Engineer: The target is a bacterial DUF4231 domain-containing protein, with this sequence: MTEEEKAFLESEINRQYQWYNRGSKLWSAVHHWSLAISALLSALATLVLKSEWIKTFVVTYRDDVAAGLAAAATLVTTLAASGGFGRKWQANRRSRGRMDQVKIDFSNPEADPQKIRENLKNIIKQHDDSIIGSTPE

The starting minibinder is: SIYEVVIKYIKKQIILLKKELKEDDDDNADFIKKVIKIKQDAKKDLEKELEKEEKKKKKHHHN

Predicted starting complex, target first:
Amino acid sequence: MTEEEKAFLESEINRQYQWYNRGSKLWSAVHHWSLAISALLSALATLVLKSEWIKTFVVTYRDDVAAGLAAAATLVTTLAASGGFGRKWQANRRSRGRMDQVKIDFSNPEADPQKIRENLKNIIKQHDDSIIGSTPE
Amino acid sequence: SIYEVVIKYIKKQIILLKKELKEDDDDNADFIKKVIKIKQDAKKDLEKELEKEEKKKKKHHHN
Repeated sequence: MTEEEKAFLESEINRQYQWYNRGSKLWSAVHHWSLAISALLSALATLVLKSEWIKTFVVTYRDDVAAGLAAAATLVTTLAASGGFGRKWQANRRSRGRMDQVKIDFSNPEADPQKIRENLKNIIKQHDDSIIGSTPE
Repeated sequence: SIYEVVIKYIKKQIILLKKELKEDDDDNADFIKKVIKIKQDAKKDLEKELEKEEKKKKKHHHN
């Protein structure tokens, strides 16, 4: 392995690792915050309907407010569960883990640069397939 | 009734979360379980309020 090829592969491995690490953190935050918001919306809808202290004016809007909060919670939960927030988080976490394995393989002085390149290409492809999660367009 | 509508929404949310819990790794399982419990407690509270409202309606119809 030439010094130029080693420098390129090291740079590419680190760049891919950083992208997947940042993506893992981002989609974990999006996933967790969306479900926390969903829980809050459900709790608020319940409190609105449970309150016996609501004045007559607030009672006029009570049912509409509670229905809106519950519908919003369902929408957020549906998006998080089926829209890919958890899937995108898991894809980035798994690709980061695969990059950790490539880092270990690359640290071997006898590492085959062609095998490293093939593993990188496979990880990128597997990651993109995981993100799409459906038939190609 | 509005209680029934909101209970149906929360039931759907719980079903979606239980499905995700089965598909997810252990790293996230405790968080999803906490969210499910919050929604189950909310549903139980609304079911209790629904029963109160149904009892009130029965008492008025007996008069």

Analyst: Every structure and outcome here comes from computation, with no measurement of binding behind it.

Engineer: The first round is D25N, in the binder's loop, where the aspartate forms a salt bridge with target R93. What happens?

Analyst: The prediction is essentially unchanged, so the starting design stays as the reference. N25 rests against target Q90 instead, and binder I32 gains contact with target H31. The salt bridge seems dispensable, or these contacts offset its loss.

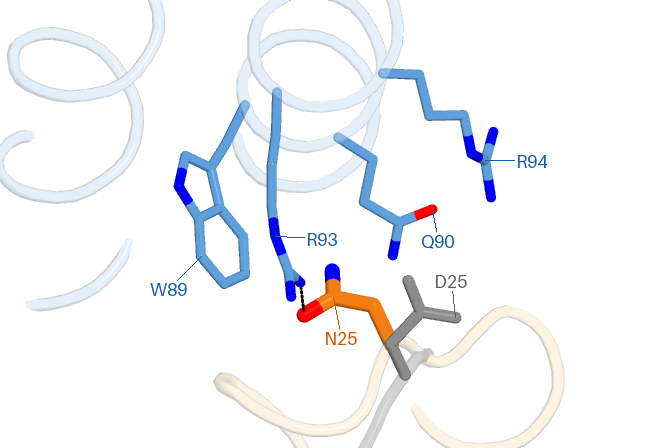
D25N beside target W89, Q90, R93 and R94, with the old side chain gray, the new one orange and target residues blue. Throughout, dashed lines are the polar contacts of just the one model drawn; the description keeps to bonds found in a majority of the models.

Engineer: D45K reverses a charge on the binder's second helix. The aspartate lies against target K50 and pairs with its charge.

Analyst: It is predicted to be harmless, with no gain to keep. K45 touches target T46 and K50. A long, flexible lysine can perhaps offer its carbon chain while holding its charge away from K50.

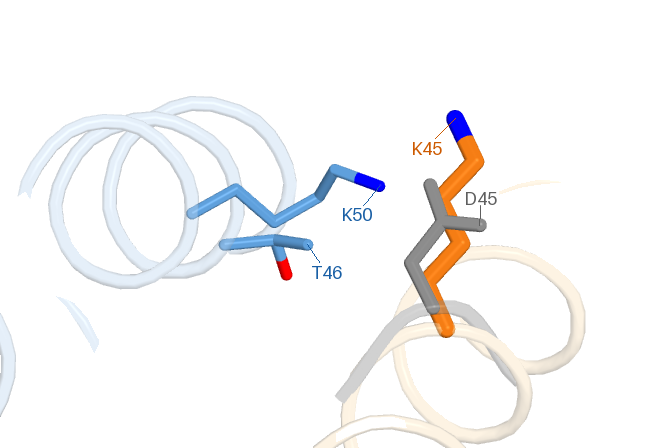
D45K with target T46 and K50.

Engineer: What about L17F? This leucine, on the binder's first helix, touches target L35 and T77.

Analyst: That comes out far behind in the prediction and is dropped. F17 touches the same residues, so the contacts alone don't explain it. A rigid aromatic ring may fit poorly in a space that suits leucine.

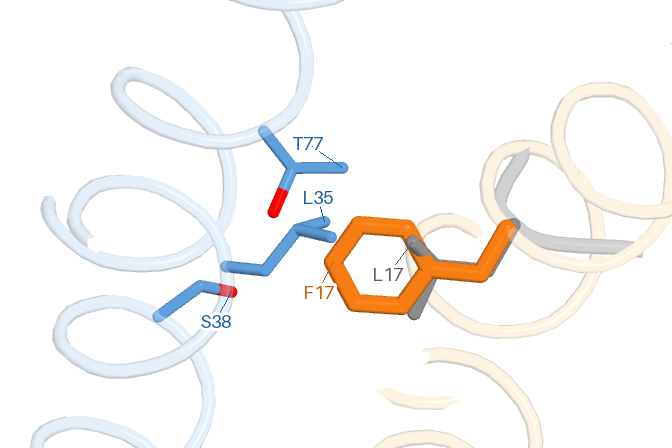
L17F with target L35, S38 and T77.

Engineer: Next is N28D, early in the second helix. The asparagine hydrogen-bonds to target H31 and leans on W89.

Analyst: This ranks better and becomes the reference. D28 keeps those contacts and adds a hydrogen bond to target H32. The carboxylate is nearly the same size as the amide but a stronger acceptor, which plausibly suits a patch with histidines and nearby arginines.

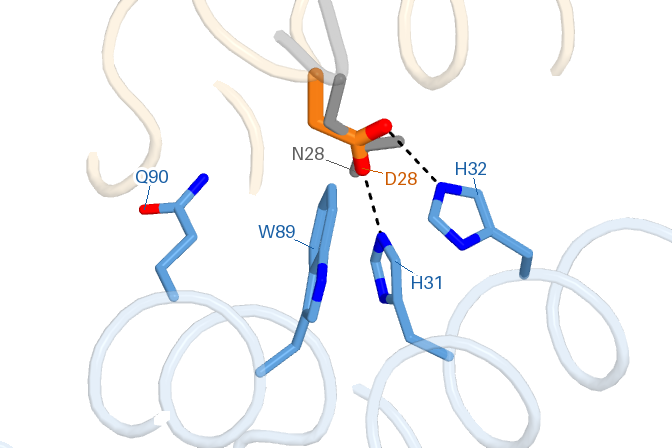
N28D with target H31, H32, W89 and Q90.

Engineer: Now Y9M+I10H, both on the first helix. Y9 covers target A70, A71 and T74, with a backbone hydrogen bond to T74, while I10 only grazes target S42 and T46.

Analyst: The pair ranks level with the reference and isn't kept. M9 holds A70 and A71 but lets go of T74. H10 meets S42 and hydrogen-bonds to T46. Binder Q13 shifts its hydrogen bonding as well, so gains and losses may cancel.

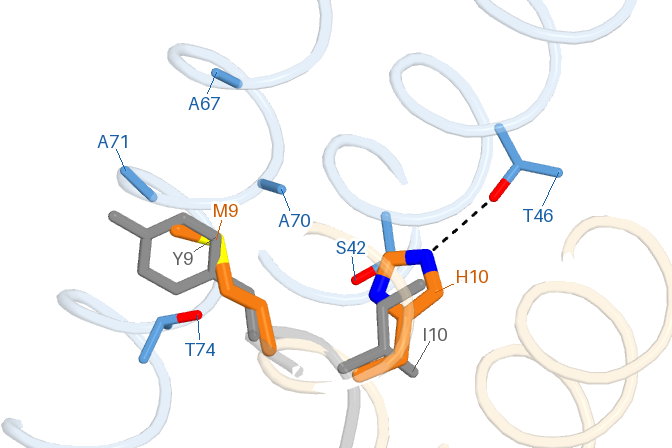
Y9M+I10H with target S42, T46, A67, A70, A71 and T74.

Engineer: How does I32T fare? That isoleucine on the second helix just brushes target L35.

Analyst: It is predicted to be harmful, so the reference stands. T32 is equally marginal against L35, but binder D27 loses its salt bridge to target R93, and D28 its hydrogen bond to target H31. The cost may be indirect, through a shift in this end of the helix.

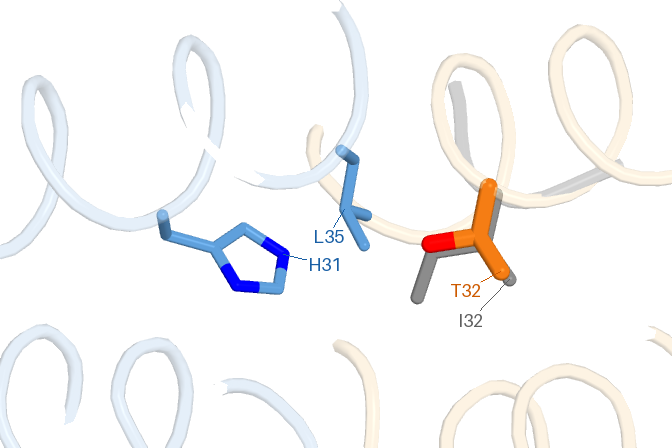
I32T with target H31 and L35.

Engineer: Y9L puts a leucine where the binder's tyrosine spans target A70, A71 and T74.

Analyst: The ranking hardly moves, and Y9 stays. L9 touches A70 and T74, while binder V6 loses target A66. This alanine-rich surface apparently accepts a smaller hydrophobic side chain without needing the ring or its hydroxyl.

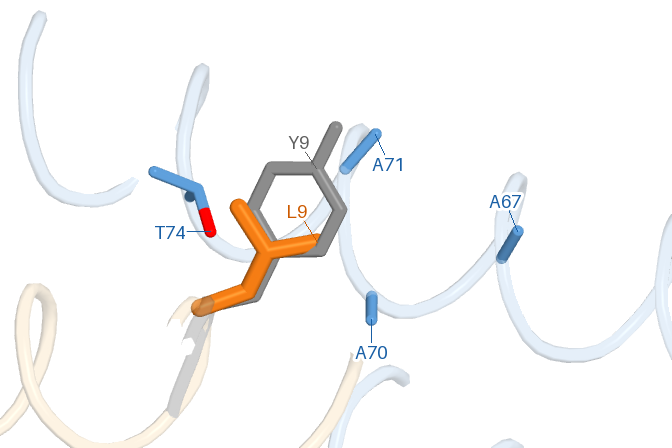
Y9L with target A67, A70, A71 and T74.

Engineer: And I15R? That first-helix isoleucine has no lasting contact with the target.

Analyst: It makes no real difference to the prediction and is set aside. The arginine finds no steady partner either, probably because this position lies outside the interface.

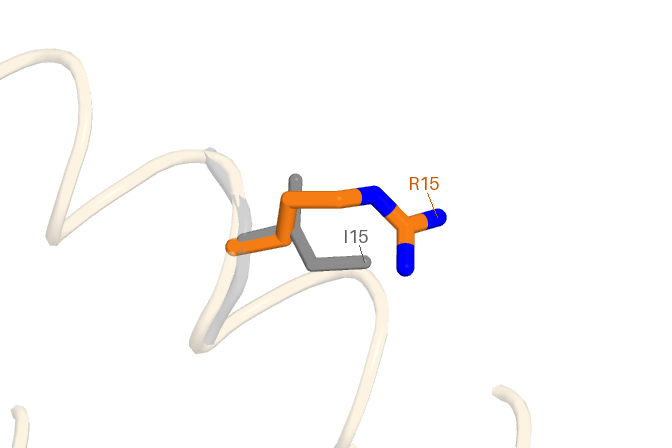
I15R, with no target residue close enough to be drawn.

Engineer: Back in the binder's loop, we have D25P. In the current reference the aspartate only skims target R94.

Analyst: The result is a tie, so D25 remains. Proline has no steady target contact. The loop seems to tolerate its restricted backbone, and as with D25N, removing the charge carries no evident cost.

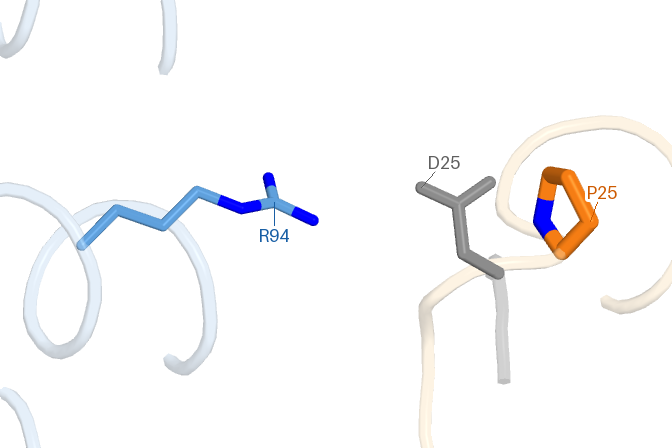
D25P with target R94.

Engineer: What does Y9I do, again replacing the tyrosine that lies over target A70, A71 and T74?

Analyst: It ranks far worse and is discarded. I9 reaches only A70, while binder K12 loses target T74 and V6 loses A66. That last loss also accompanies leucine, so it is an unlikely cause. Isoleucine branches right beside the backbone, which may spoil the close fit that leucine and methionine allow.

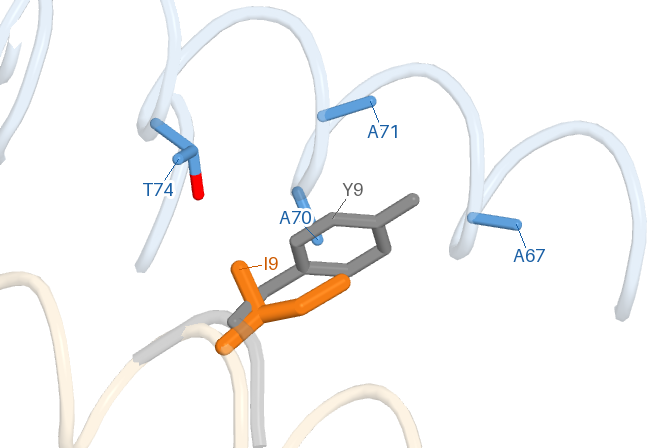
Y9I with target A67, A70, A71 and T74.

Engineer: A42L enlarges an alanine on the binder's second helix that sits against target T46.

Analyst: The design comes out behind in the prediction, and the alanine stays. L42 reaches target S42 and A43 as well as T46, but binder I38 loses target A39 and D45 loses its close packing with K50. The branched bulk may nudge the helices apart, costing more than it adds.

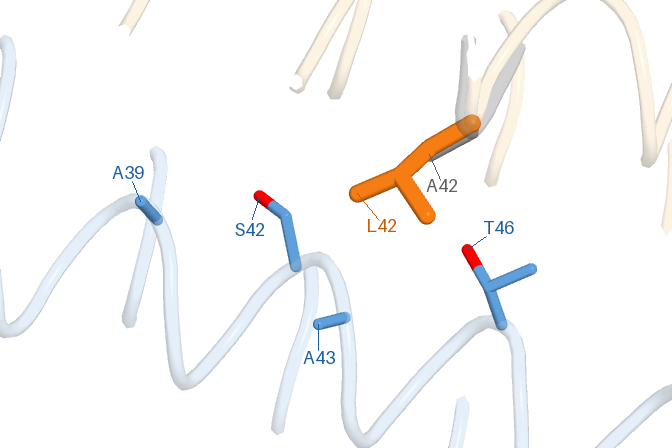
A42L with target A39, S42, A43 and T46.

Engineer: Then Y9L+F31Y. Y9 has its contacts with target A70, A71 and T74, and F31, on the second helix, lies against target H32 and L35.

Analyst: Together they are predicted to be neutral, and neither is adopted. L9 behaves as before. Y31 keeps the ring's contacts and adds hydrogen bonds to the target backbone at H32 and A36. Since Y9L alone is also neutral, the hydroxyl seems to add little, perhaps because it must give up water to form those bonds.

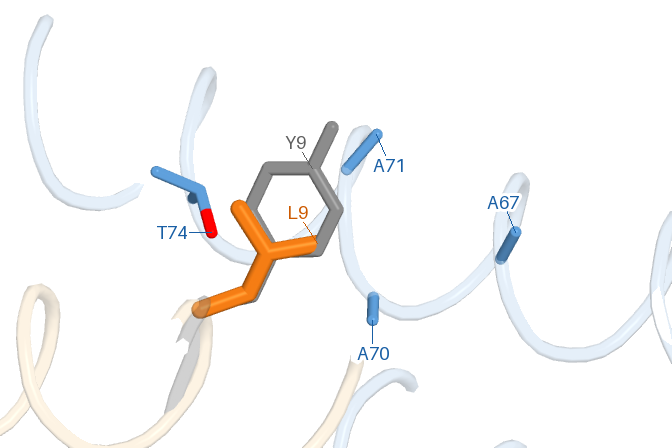
The Y9L replacement with target A67, A70, A71 and T74.

Engineer: D45W puts a large aromatic in place of the binder aspartate paired with target K50. Where does that land?

Analyst: About even with the reference, which is retained. W45 spreads over target T46, L49 and K50, but binder L46 loses T46 and L49, and V6 loses L49. The tryptophan appears to take over surface that its neighbors already cover.

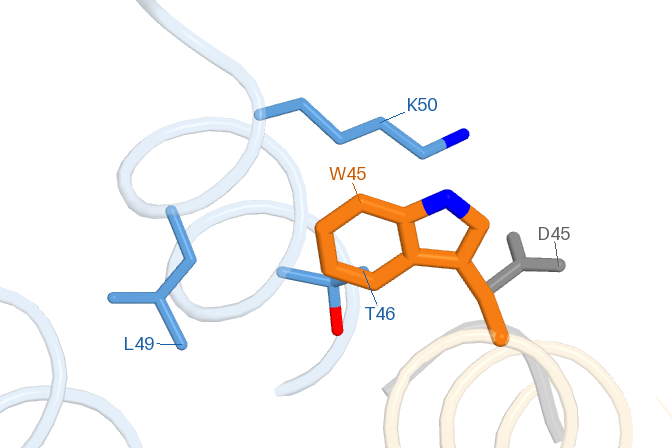
D45W with target T46, L49 and K50.

Engineer: What about Y9M on its own, replacing the tyrosine over target A70, A71 and T74?

Analyst: It is predicted to be harmless but no improvement, so it isn't carried forward. M9 touches A70 and A71, and binder V6 again loses target A66. Direct contact from this position to T74 therefore looks optional, and I10H seems to contribute little to the earlier pair.

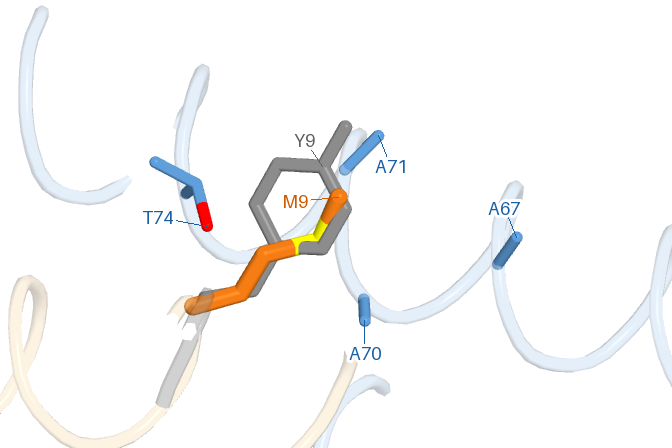
Y9M with target A67, A70, A71 and T74.

Engineer: K12L+K39N replaces a lysine on each binder helix. K12 touches target T74, while K39 lies along target S38 and hydrogen-bonds to it and to S42.

Analyst: The combination ranks about the same, and both lysines stay. L12 keeps the T74 contact. The shorter N39 bonds only to S42, while binder Q13 picks up target S38 and T77 and releases the A70 backbone. These hydroxyl groups seem able to swap polar partners.

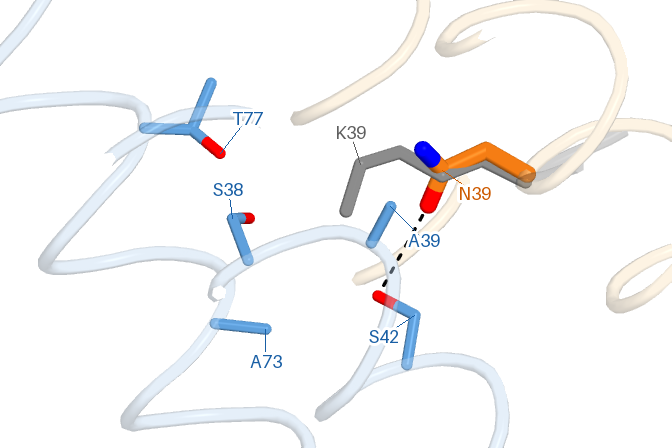
The K39N replacement with target S38, A39, S42, A73 and T77.

Engineer: Now D24M+A42N. Binder D24, in the loop, makes only glancing contact with target Q90, and A42 sits against target T46.

Analyst: This comes out ahead in the prediction, and both replacements join N28D in the reference. M24 nestles among target H31, G86, W89 and Q90, and binder E20 gains hydrogen bonds to H31 and the G86 backbone. N42 keeps T46 and hydrogen-bonds to target S42, a bond that binder Q13 gives up. Methionine plausibly covers surface that aspartate leaves open, and asparagine offers the serine a polar partner as leucine cannot. Neither is tried alone, so the credit can't be divided.

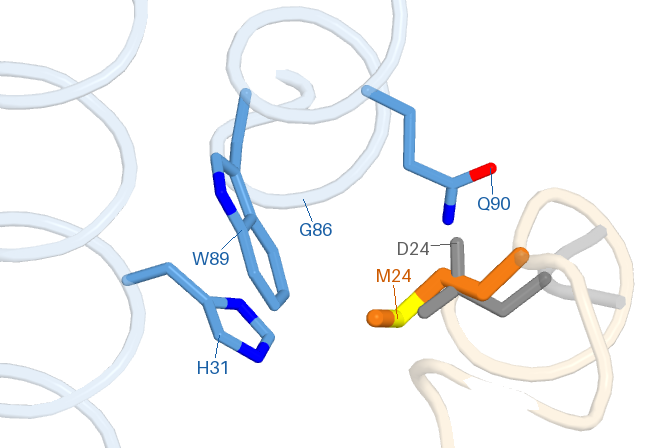
The D24M replacement with target H31, G86, W89 and Q90.

Engineer: I32T returns on this new reference, where the binder's isoleucine now rests against target L35.

Analyst: This time the ranking holds steady, and I32 is kept. T32 maintains the L35 contact. Binder L17 regains target L35 and D25 pairs with R93, while M24 loses G86. The earlier penalty apparently depends on the surrounding residues more than on a strict need for isoleucine.

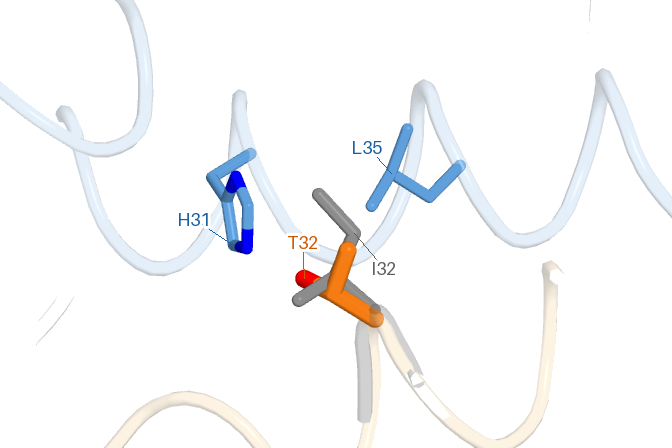
I32T with target H31 and L35.

Engineer: Q13N shortens a first-helix side chain. The glutamine touches target A73, T74 and T77, and hydrogen-bonds to T74 and the A70 backbone.

Analyst: It is predicted to neither help nor harm, so Q13 stays. N13 gives up A70 and A73 but hydrogen-bonds to target S38, T74 and T77. With so many hydroxyls nearby, an amide of either length can probably find partners.

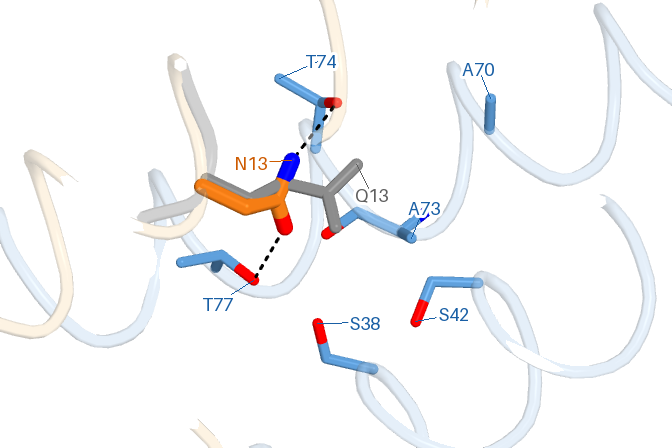
Q13N with target S38, S42, A70, A73, T74 and T77.

Engineer: Which design is best overall?

Analyst: The one carrying D24M+N28D+A42N, which ranks better than the start and has a confidently predicted interface: SIYEVVIKYIKKQIILLKKELKEMDDDDADFIKKVIKIKQDNKKDLEKELEKEEKKKKKHHHN

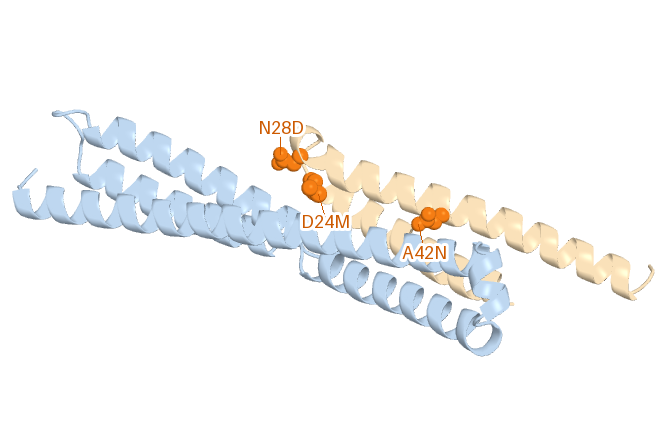
The whole final complex, with the target pale blue, the binder pale orange and the side chains that differ from the start as orange spheres.

Engineer: So what does this target want from a binder?

Analyst: The predictions favor hydrophobic side chains along its helices, with polar ones facing its serines and threonines. On the binder's first helix, I2, Y3 and V6 gather around target L49, Y9 covers A70 and A71, and L16 and L17 meet T77. Position 9 accepts tyrosine, leucine or methionine, and position 13 either amide. On the second helix, F31, I32 and V35 surround target L35, K39 and N42 hydrogen-bond to target S42, and L46 covers target T46 and L49.

Around the loop, they favor aspartate at 28, and methionine at 24 together with asparagine at 42. In the final model D28 lies against target W89 and Q90 and pairs with R93, so its advantage may owe more to charge than to the earlier histidine bonds. Binder positions 15, 25 and 45 tolerate quite different side chains.

The replacements to avoid are above all isoleucine at 9 and phenylalanine at 17, then leucine at 42, with threonine at 32 a risk in some settings. Added bulk or extra hydrogen bonds do not by themselves improve predicted binding, and a side chain seems to do best when it fits without displacing its neighbors.